# Mutating a nanobody against a DUF3846 domain protein

The target is a DUF3846 domain-containing protein from Streptomycetaceae, and the binder is a 122-residue nanobody.

Target sequence: MTITPSALLITPEADVVPVDLPVGSGDRLTVMYAVIRCRSVDVVALTDRLDMWLDDEGLYTQPVNLVATALARRFGRTYQAYHGPVLLTGGADEEGETVPLSKDKVLALLASLMDL

Starting nanobody: QVQLVESGGGLVQAGGSLRLSCAASGSDFGFFLAGWYRQAPGKQRELVAVITSDEATFYADSVEGRSTISSDNAKNTVYLQLSSLKPEDTAVYYCNAFLTSPGRPGSWEIYWGQGTQVTVSS

A model of the two together, with the target as the first chain:
Amino acid sequence: MTITPSALLITPEADVVPVDLPVGSGDRLTVMYAVIRCRSVDVVALTDRLDMWLDDEGLYTQPVNLVATALARRFGRTYQAYHGPVLLTGGADEEGETVPLSKDKVLALLASLMDL
Amino acid sequence: QVQLVESGGGLVQAGGSLRLSCAASGSDFGFFLAGWYRQAPGKQRELVAVITSDEATFYADSVEGRSTISSDNAKNTVYLQLSSLKPEDTAVYYCNAFLTSPGRPGSWEIYWGQGTQVTVSS
């Protein structure tokens, strides 16, 4: 049985790193700040069920993330580059809480990354 | 110039096993994402297994429990061990690697092998 991570981190160095996010929103944000290396996050909704989290001020302070930028273009985000480490998660539930990635979504993301 | 070369395919009886190899030649590239796809006649190419630079492994449902992906960084080689093979596993298997150069952080290139045929007879 394969354990599915709740999130995938893509770094500007082109690493793909599984991340387990805590359930509580405060603890989750703490982990996000740590893995993205930022003080404030922004979110880009790639689909209804896929969010991309990144440094809110990354445009000014972080290197371009070529992998994340190429991935976002596949979801129609073609007008800007994205910067810094990027964390991919599921979308938000009815209460606004981050939904973990499902196994199928993880596999689809990995396939997309390998086909860029 | 990097090339990915698959080997280990062939004809095997149902229930048998094969170990596919994918060797990266030509330079000291490090992979950060590598995997195997397969394509049966008349079907779309599908992902089989992936290994990350962090050595996390991910498997499609169709092969979970019957396959193991691994890497040998000293040889720049990725392996796919297939066991309990079924006729449905018949396909051309392609390795794919997402490589980055040690001298150019944040730079990446994607490489595909030419494929190796796996045929599973009943």

## The site

The starting nanobody covers a largely hydrophobic surface. On the target, this includes a strand from Ala14 to Pro18, a helical patch around Leu66 and Val67, and a helix running from Lys103 to Met114. All three of the binder's variable loops (CDR1, CDR2 and CDR3) take part, as does its framework.

Residues are numbered sequentially along each chain, without an antibody numbering scheme. Mutations are always in the binder, and each round builds on the best design so far. All structures and effects on binding here are computed, not measured.

## Round 1: alanine 56 to isoleucine

Ala56, in CDR2, rests against the target's Pro18. The isoleucine variant is predicted to be a much weaker binder than the starting design and is set aside. It has no reliable pose to inspect. A branched side chain may be hard to accommodate here, at least in this version of the binder.

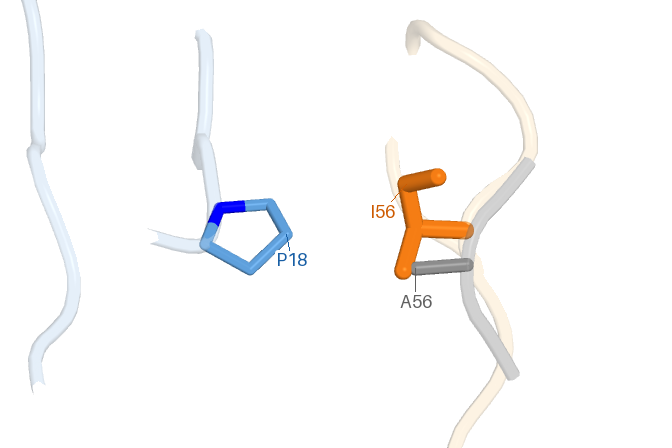
Alanine 56 to isoleucine beside Pro18, with the old side chain gray, the new one orange and the target's residues blue. The close-ups each come from a single predicted structure, whose polar contacts are dashed; a bond that most other predictions lack is treated as absent in the text.

## Round 2: alanine 34 to threonine, tryptophan 108 to isoleucine

Ala34, in CDR1, grazes the target's Met114, while Trp108, in CDR3, spreads across the target's Leu66, Val67, Ala70 and Leu116. In predicted binding, this pair falls far below the starting design, which stays. No dependable pose emerges. Losing the broad ring could cost packing, but the two mutations cannot be judged separately.

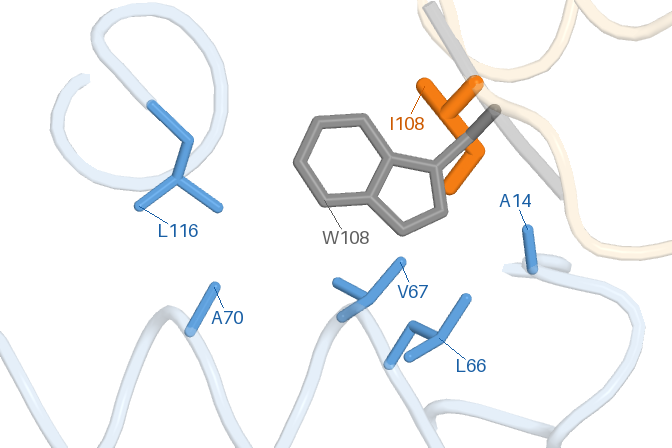
Tryptophan 108 to isoleucine, with the target's Leu66, Val67, Ala70 and Leu116.

## Round 3: threonine 57 to tyrosine, glycine 106 to arginine

Thr57, in CDR2, just reaches the target's Thr2, and Gly106, in CDR3, brushes the target's Pro12, Glu13 and Leu66. The mutations make the binder far less sticky in the model and are dropped. Both add bulk at the rim, but with the pose uncertain, the cause is unclear.

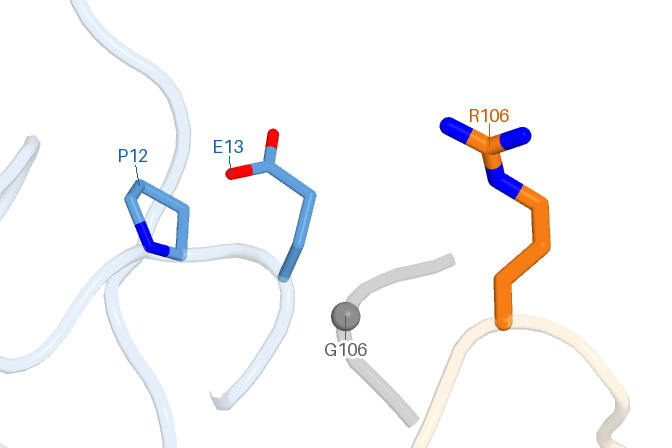
Glycine 106 to arginine, overlaid on the earlier pose near the target's Pro12 and Glu13.

## Round 4: threonine 100 to leucine

Thr100, in CDR3, makes only glancing contact with the target's Glu13. If it becomes leucine, binding is expected to be much poorer, so threonine stays. The model cannot place this variant with confidence. In the starting loop, leucine may lack a suitable nonpolar partner.

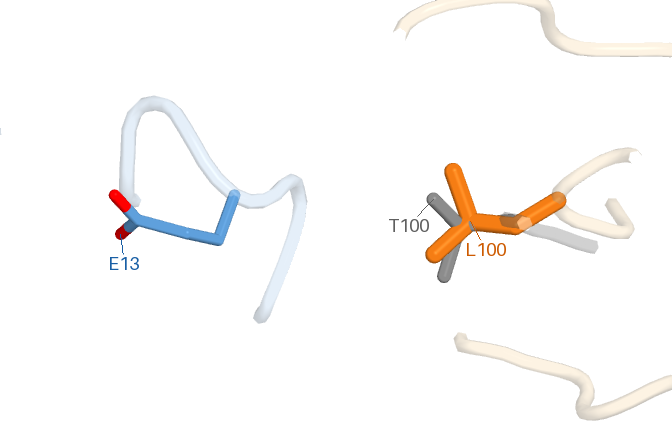
Threonine 100 to leucine near the target's Glu13.

## Round 5: phenylalanine 32 to tyrosine, leucine 33 to phenylalanine

In CDR1, Phe32 lies along the target's Ala14, Asp15 and Val16, and Leu33 meets the target's Leu113 and Met114. Carrying both mutations, the binder is predicted to perform far worse and is discarded. Its pose is unresolved. Either larger side chain might disturb a close fit.

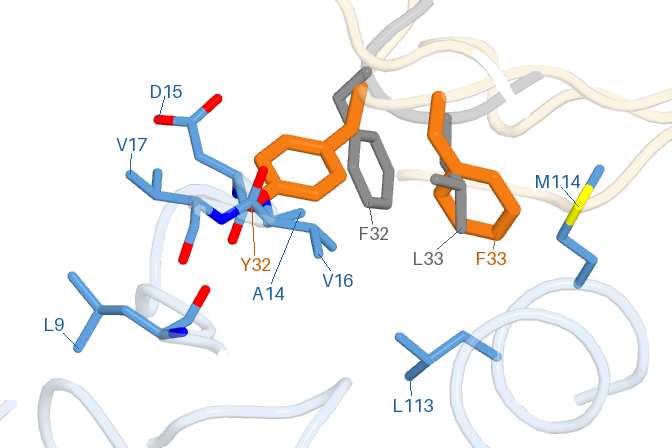
Phenylalanine 32 to tyrosine and leucine 33 to phenylalanine, overlaid on the earlier pose by the target's Ala14, Val16, Leu113 and Met114.

## Round 6: glycine 106 to aspartate

Gly106 lightly touches the target's Pro12, Glu13 and Leu66. The aspartate variant is a much weaker binder by prediction, and the starting design stands. There is no trustworthy pose. Repulsion from the target's Glu13 is conceivable, but the arginine variant also fared badly, so charge alone is a doubtful explanation.

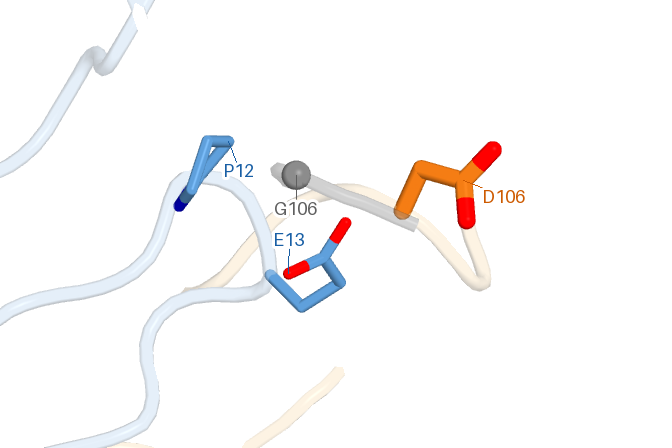
Glycine 106 to aspartate, overlaid on the earlier pose near the target's Pro12 and Glu13.

## Round 7: serine 53 to arginine, tryptophan 108 to isoleucine

Ser53, in CDR2, skims the target's Asp15 and Val16, and Trp108 covers the target's Leu66, Val67, Ala70 and Leu116. This pair outperforms the starting design in predicted binding and becomes the best design so far.

Arg53 forms a salt bridge with the target's Asp15, while Ile108 shifts to the target's Ala14. Some contacts lapse, including binder Phe32 with target Val16 and binder Val50 with target Met114. The new charge pair plausibly helps, since Ile108 also appeared in the weaker variant of round 2, but neither mutation is tested alone.

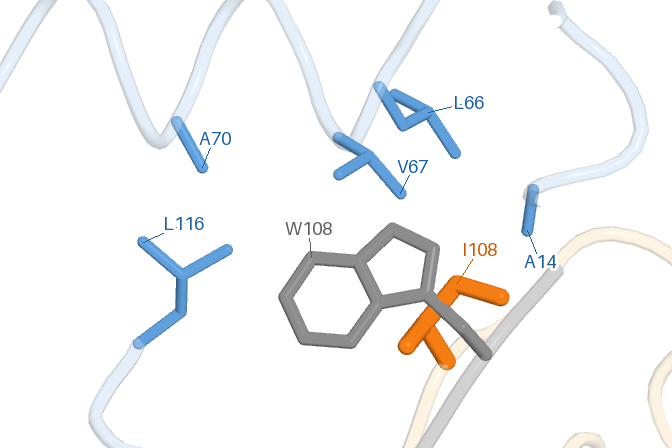
Tryptophan 108 to isoleucine, with the target's Ala14, Leu66, Val67, Ala70 and Leu116.

## Round 8: asparagine 96 to aspartate

Asn96, in CDR3, sits against the target's Met114 and hydrogen-bonds to its backbone. Aspartate renders the binder less sticky in the prediction and is not kept.

Asp96 still touches the target's Met114, but the hydrogen bond disappears, as does binder Ile110's contact with that methionine. Asparagine's amide can donate a hydrogen bond to a backbone carbonyl and a carboxylate cannot, which probably accounts for the loss.

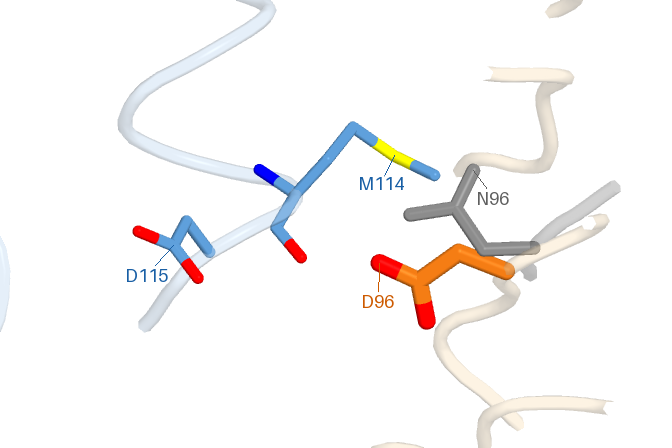
Asparagine 96 to aspartate beside the target's Met114 and Asp115.

## Round 9: phenylalanine 32 to tyrosine, alanine 56 to isoleucine

Phe32 now lies on the target's Glu13, Ala14 and Asp15, and Ala56 on the target's Pro18. With both mutations, binding is expected to be comparable, so the round 7 design stays.

Tyr32 adds a hydrogen bond to the backbone of the target's Glu13, and Ile56 still meets Pro18. Binder Ile108 trades the target's Ala14 for Leu116, and binder Tyr37 leaves the target's Met114. Gains and losses may cancel. Ile56, so costly in round 1, appears tolerable in this setting.

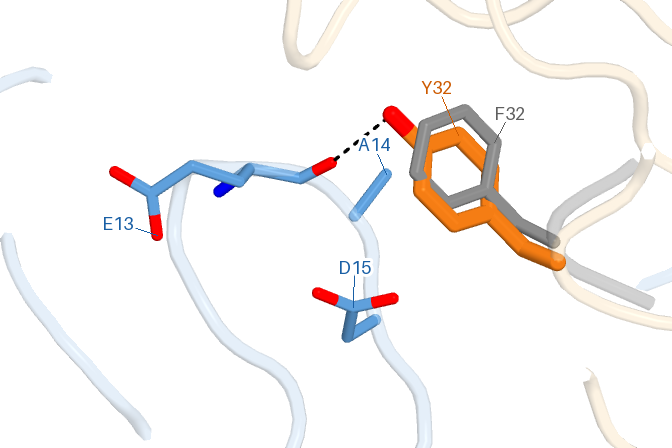
Phenylalanine 32 to tyrosine, with the target's Glu13, Ala14 and Asp15.

## Round 10: phenylalanine 58 to tyrosine, isoleucine 110 to leucine

Phe58, in CDR2, nestles among the target's Pro5, Pro18, Val106 and Leu110. Ile110, in CDR3, lies against the target's Met114, Asp115 and Leu116. The binder carrying both mutations is predicted to fall far short of the best design so far and is dropped. No firm pose results. Burying a hydroxyl in a nonpolar pocket could be costly, though altered branching at 110 may matter too.

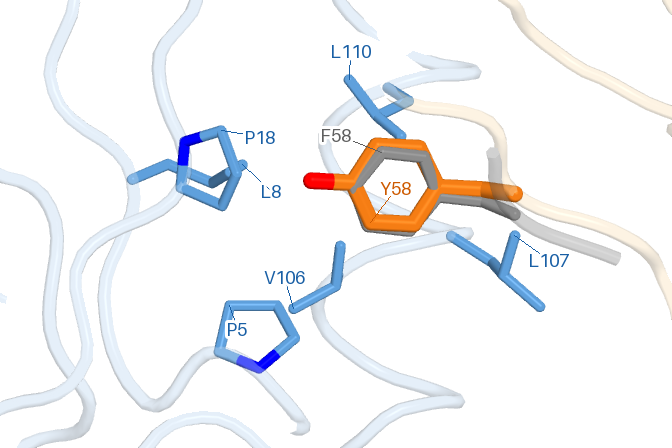
Phenylalanine 58 to tyrosine among the target's Pro5, Pro18, Val106 and Leu110.

## Round 11: phenylalanine 98 to proline

Phe98, in CDR3, contacts the target's Val67. The proline variant is predicted to be a much stronger binder and becomes the best design so far.

Pro98 sits against the target's Met114, and its surroundings rearrange. Binder Phe32 reaches the target's Val67, and binder Arg53 gains a hydrogen bond to the backbone of the target's Glu13. Binder Ile108 moves from the target's Ala14 to Leu66, while binder Ile110 leaves Met114. Proline probably makes room for its neighbours while fixing the loop's shape.

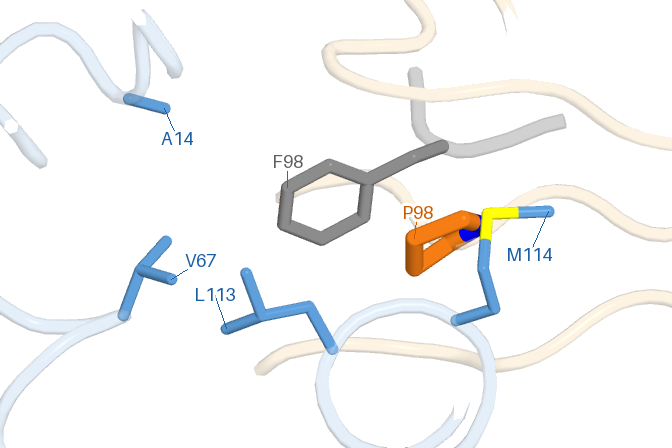
Phenylalanine 98 to proline, with the target's Val67, Leu113 and Met114.

## Round 12: arginine 53 to histidine, proline 98 to valine

Arg53 holds the target's Asp15 and Glu13 backbone, and Pro98 touches the target's Met114. This pair stands far below the best design so far in computed binding and is set aside.

His53 only grazes the target's Asp15, as might be expected of a shorter, mostly neutral side chain. Val98 retains the Met114 contact, but binder Asn96 loses its hydrogen bond and binder Leu33 leaves the target's Leu110. Lost polar anchoring and a looser loop could both contribute.

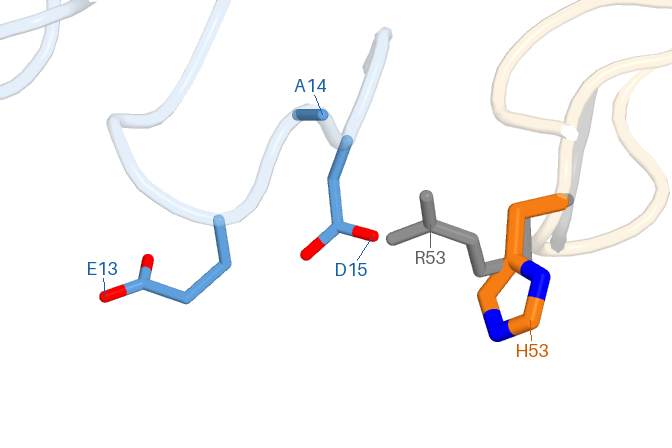
Arginine 53 to histidine, with the target's Glu13, Ala14 and Asp15.

## Round 13: leucine 33 to phenylalanine

Leu33 now fits among the target's Val16, Leu110, Leu113 and Met114. Phenylalanine makes the modelled binder far less sticky, so leucine stays.

Phe33 misses the target's Leu110, and binder Phe32 loses the target's Val67, although binder Tyr37 picks up the target's Ala111. The rigid ring seems to fit this hollow poorly, which could also explain round 5.

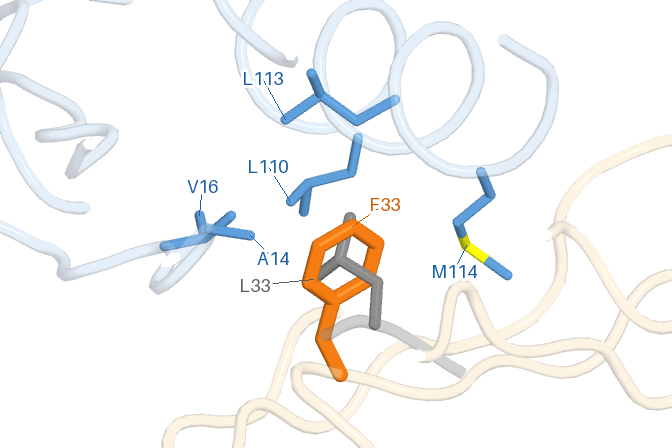
Leucine 33 to phenylalanine among the target's Val16, Leu110, Leu113 and Met114.

## Round 14: glycine 35 to valine, threonine 52 to leucine

Gly35, in CDR1, brushes the target's Met114, and Thr52, in CDR2, rests on the target's Val16. If both are mutated, predicted binding is much poorer, and the pair is not kept.

The binder adopts a different pose, with its Leu52 on the target's Arg37 and its Val35 making no lasting contact. Added bulk at either position may prevent the earlier fit.

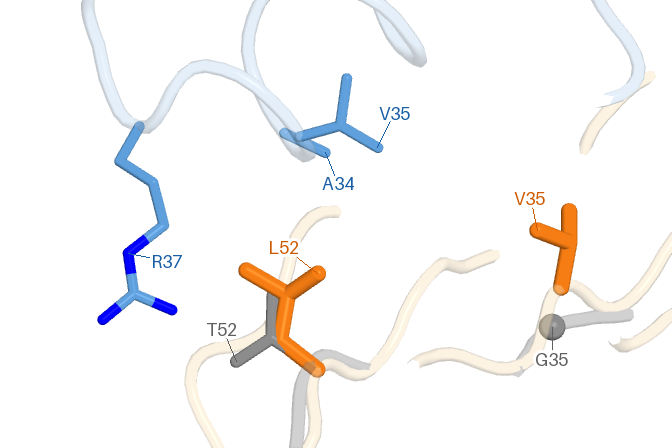
Threonine 52 to leucine and glycine 35 to valine, with the earlier binder overlaid on the variant's pose near the target's Ala34, Val35 and Arg37.

## Round 15: glycine 35 to asparagine, glycine 106 to proline

Gly35 lightly touches the target's Met114, and Gly106 the target's Leu66. Carrying these mutations, the binder is predicted to perform far worse, so both glycines remain.

The pose changes again. Asn35 just reaches the target's Val31, and Pro106 has no stable partner. Both variants that replace Gly35 shift the binder, suggesting little room there, though each has a second mutation.

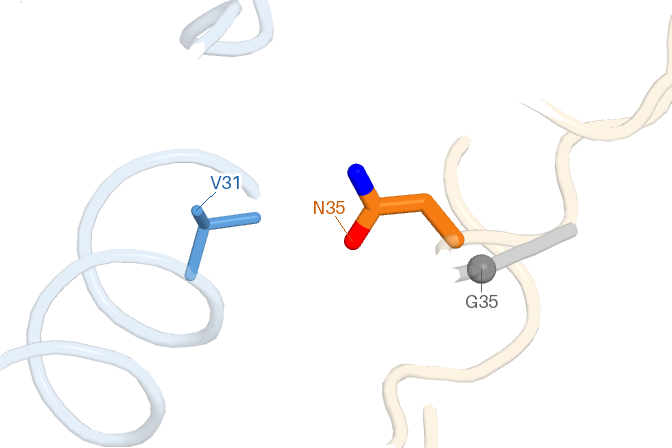
Glycine 35 to asparagine, with the earlier binder overlaid on the variant's pose near the target's Val31.

## Round 16: alanine 34 to threonine, threonine 100 to leucine

Ala34 skims the target's Met114, and Thr100 now skims the target's Leu66. This variant is predicted to be a stronger binder and becomes the best design so far.

Leu100 settles against the target's Leu66, while Thr34 stays marginal. Binder Ile110 regains the target's Met114, and binder Asn96 stops packing against it. In round 4, position 100 faced the target's Glu13, so the rearranged loop may now offer leucine a hydrophobic partner. A contribution from Thr34 cannot be excluded.

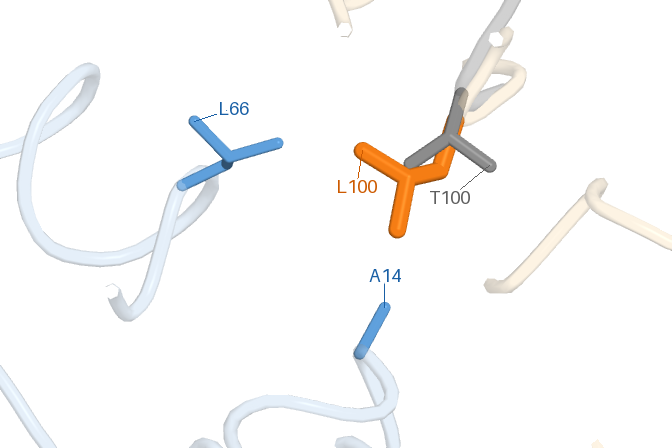
Threonine 100 to leucine, with the target's Ala14 and Leu66.

## Round 17: threonine 34 to valine, glycine 106 to serine

Thr34 grazes the target's Met114, and Gly106 the target's Leu66. The pair roughly matches the best design so far in predicted binding and is not carried forward. Val34 and Ser106 keep the same faint contacts, suggesting that modest changes are tolerated here.

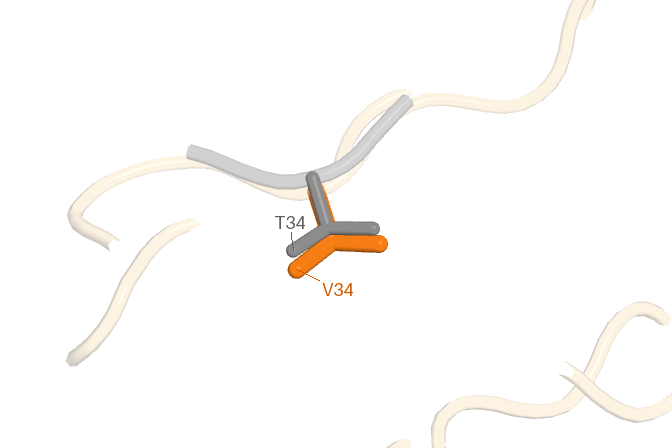
Threonine 34 to valine, with no target residue close enough to be drawn.

## The resulting design

The best design overall comes from round 16 and carries Thr34, Arg53, Pro98, Leu100 and Ile108. It is predicted to bind far better than the starting nanobody, with a confidently modelled interface.

Final sequence: QVQLVESGGGLVQAGGSLRLSCAASGSDFGFFLTGWYRQAPGKQRELVAVITRDEATFYADSVEGRSTISSDNAKNTVYLQLSSLKPEDTAVYYCNAPLLSPGRPGSIEIYWGQGTQVTVSS

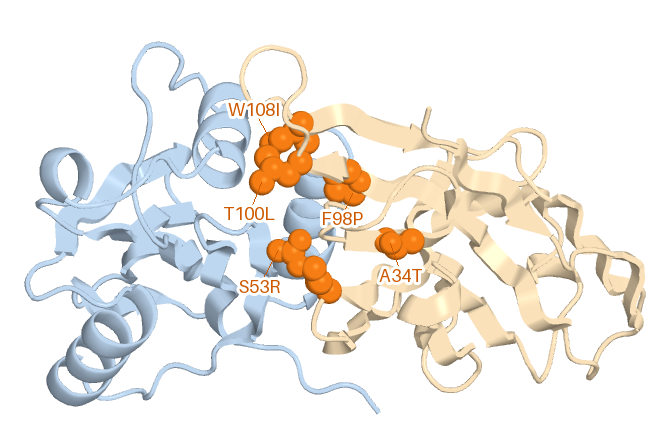
The whole final complex, with the target pale blue, the binder pale orange and the mutated side chains as orange spheres.

## What this target wants from a binder

The predictions favor closely fitted nonpolar side chains at the centre. Binder Leu33, Tyr37, Val50, Pro98 and Ile110 surround the target's Met114, and binder Phe58 occupies the pocket between the target's Pro5, Pro18, Val106 and Leu110. Binder Phe32, Leu100 and Ile108 cover the patch at the target's Leu66 and Val67. Size alone is a poor guide, as leucine at 33 and proline at 98 both beat phenylalanine.

Around this core, the predictions favor a long, positive side chain at binder position 53 for the target's Asp15 and Glu13 backbone, and a neutral hydrogen-bond donor at 96 for the Met114 backbone. The binder's Asp61 and Glu64 pair with the target's Lys103, though neither was varied.

The predictions disfavor phenylalanine at binder position 33 and aspartate at 96 or 106. Less certainly, because the mutations came in pairs, they argue against replacing Gly35 or putting tyrosine at 58. These preferences depend on context: leucine at 100 is predicted to harm the starting design, yet it belongs to the best one.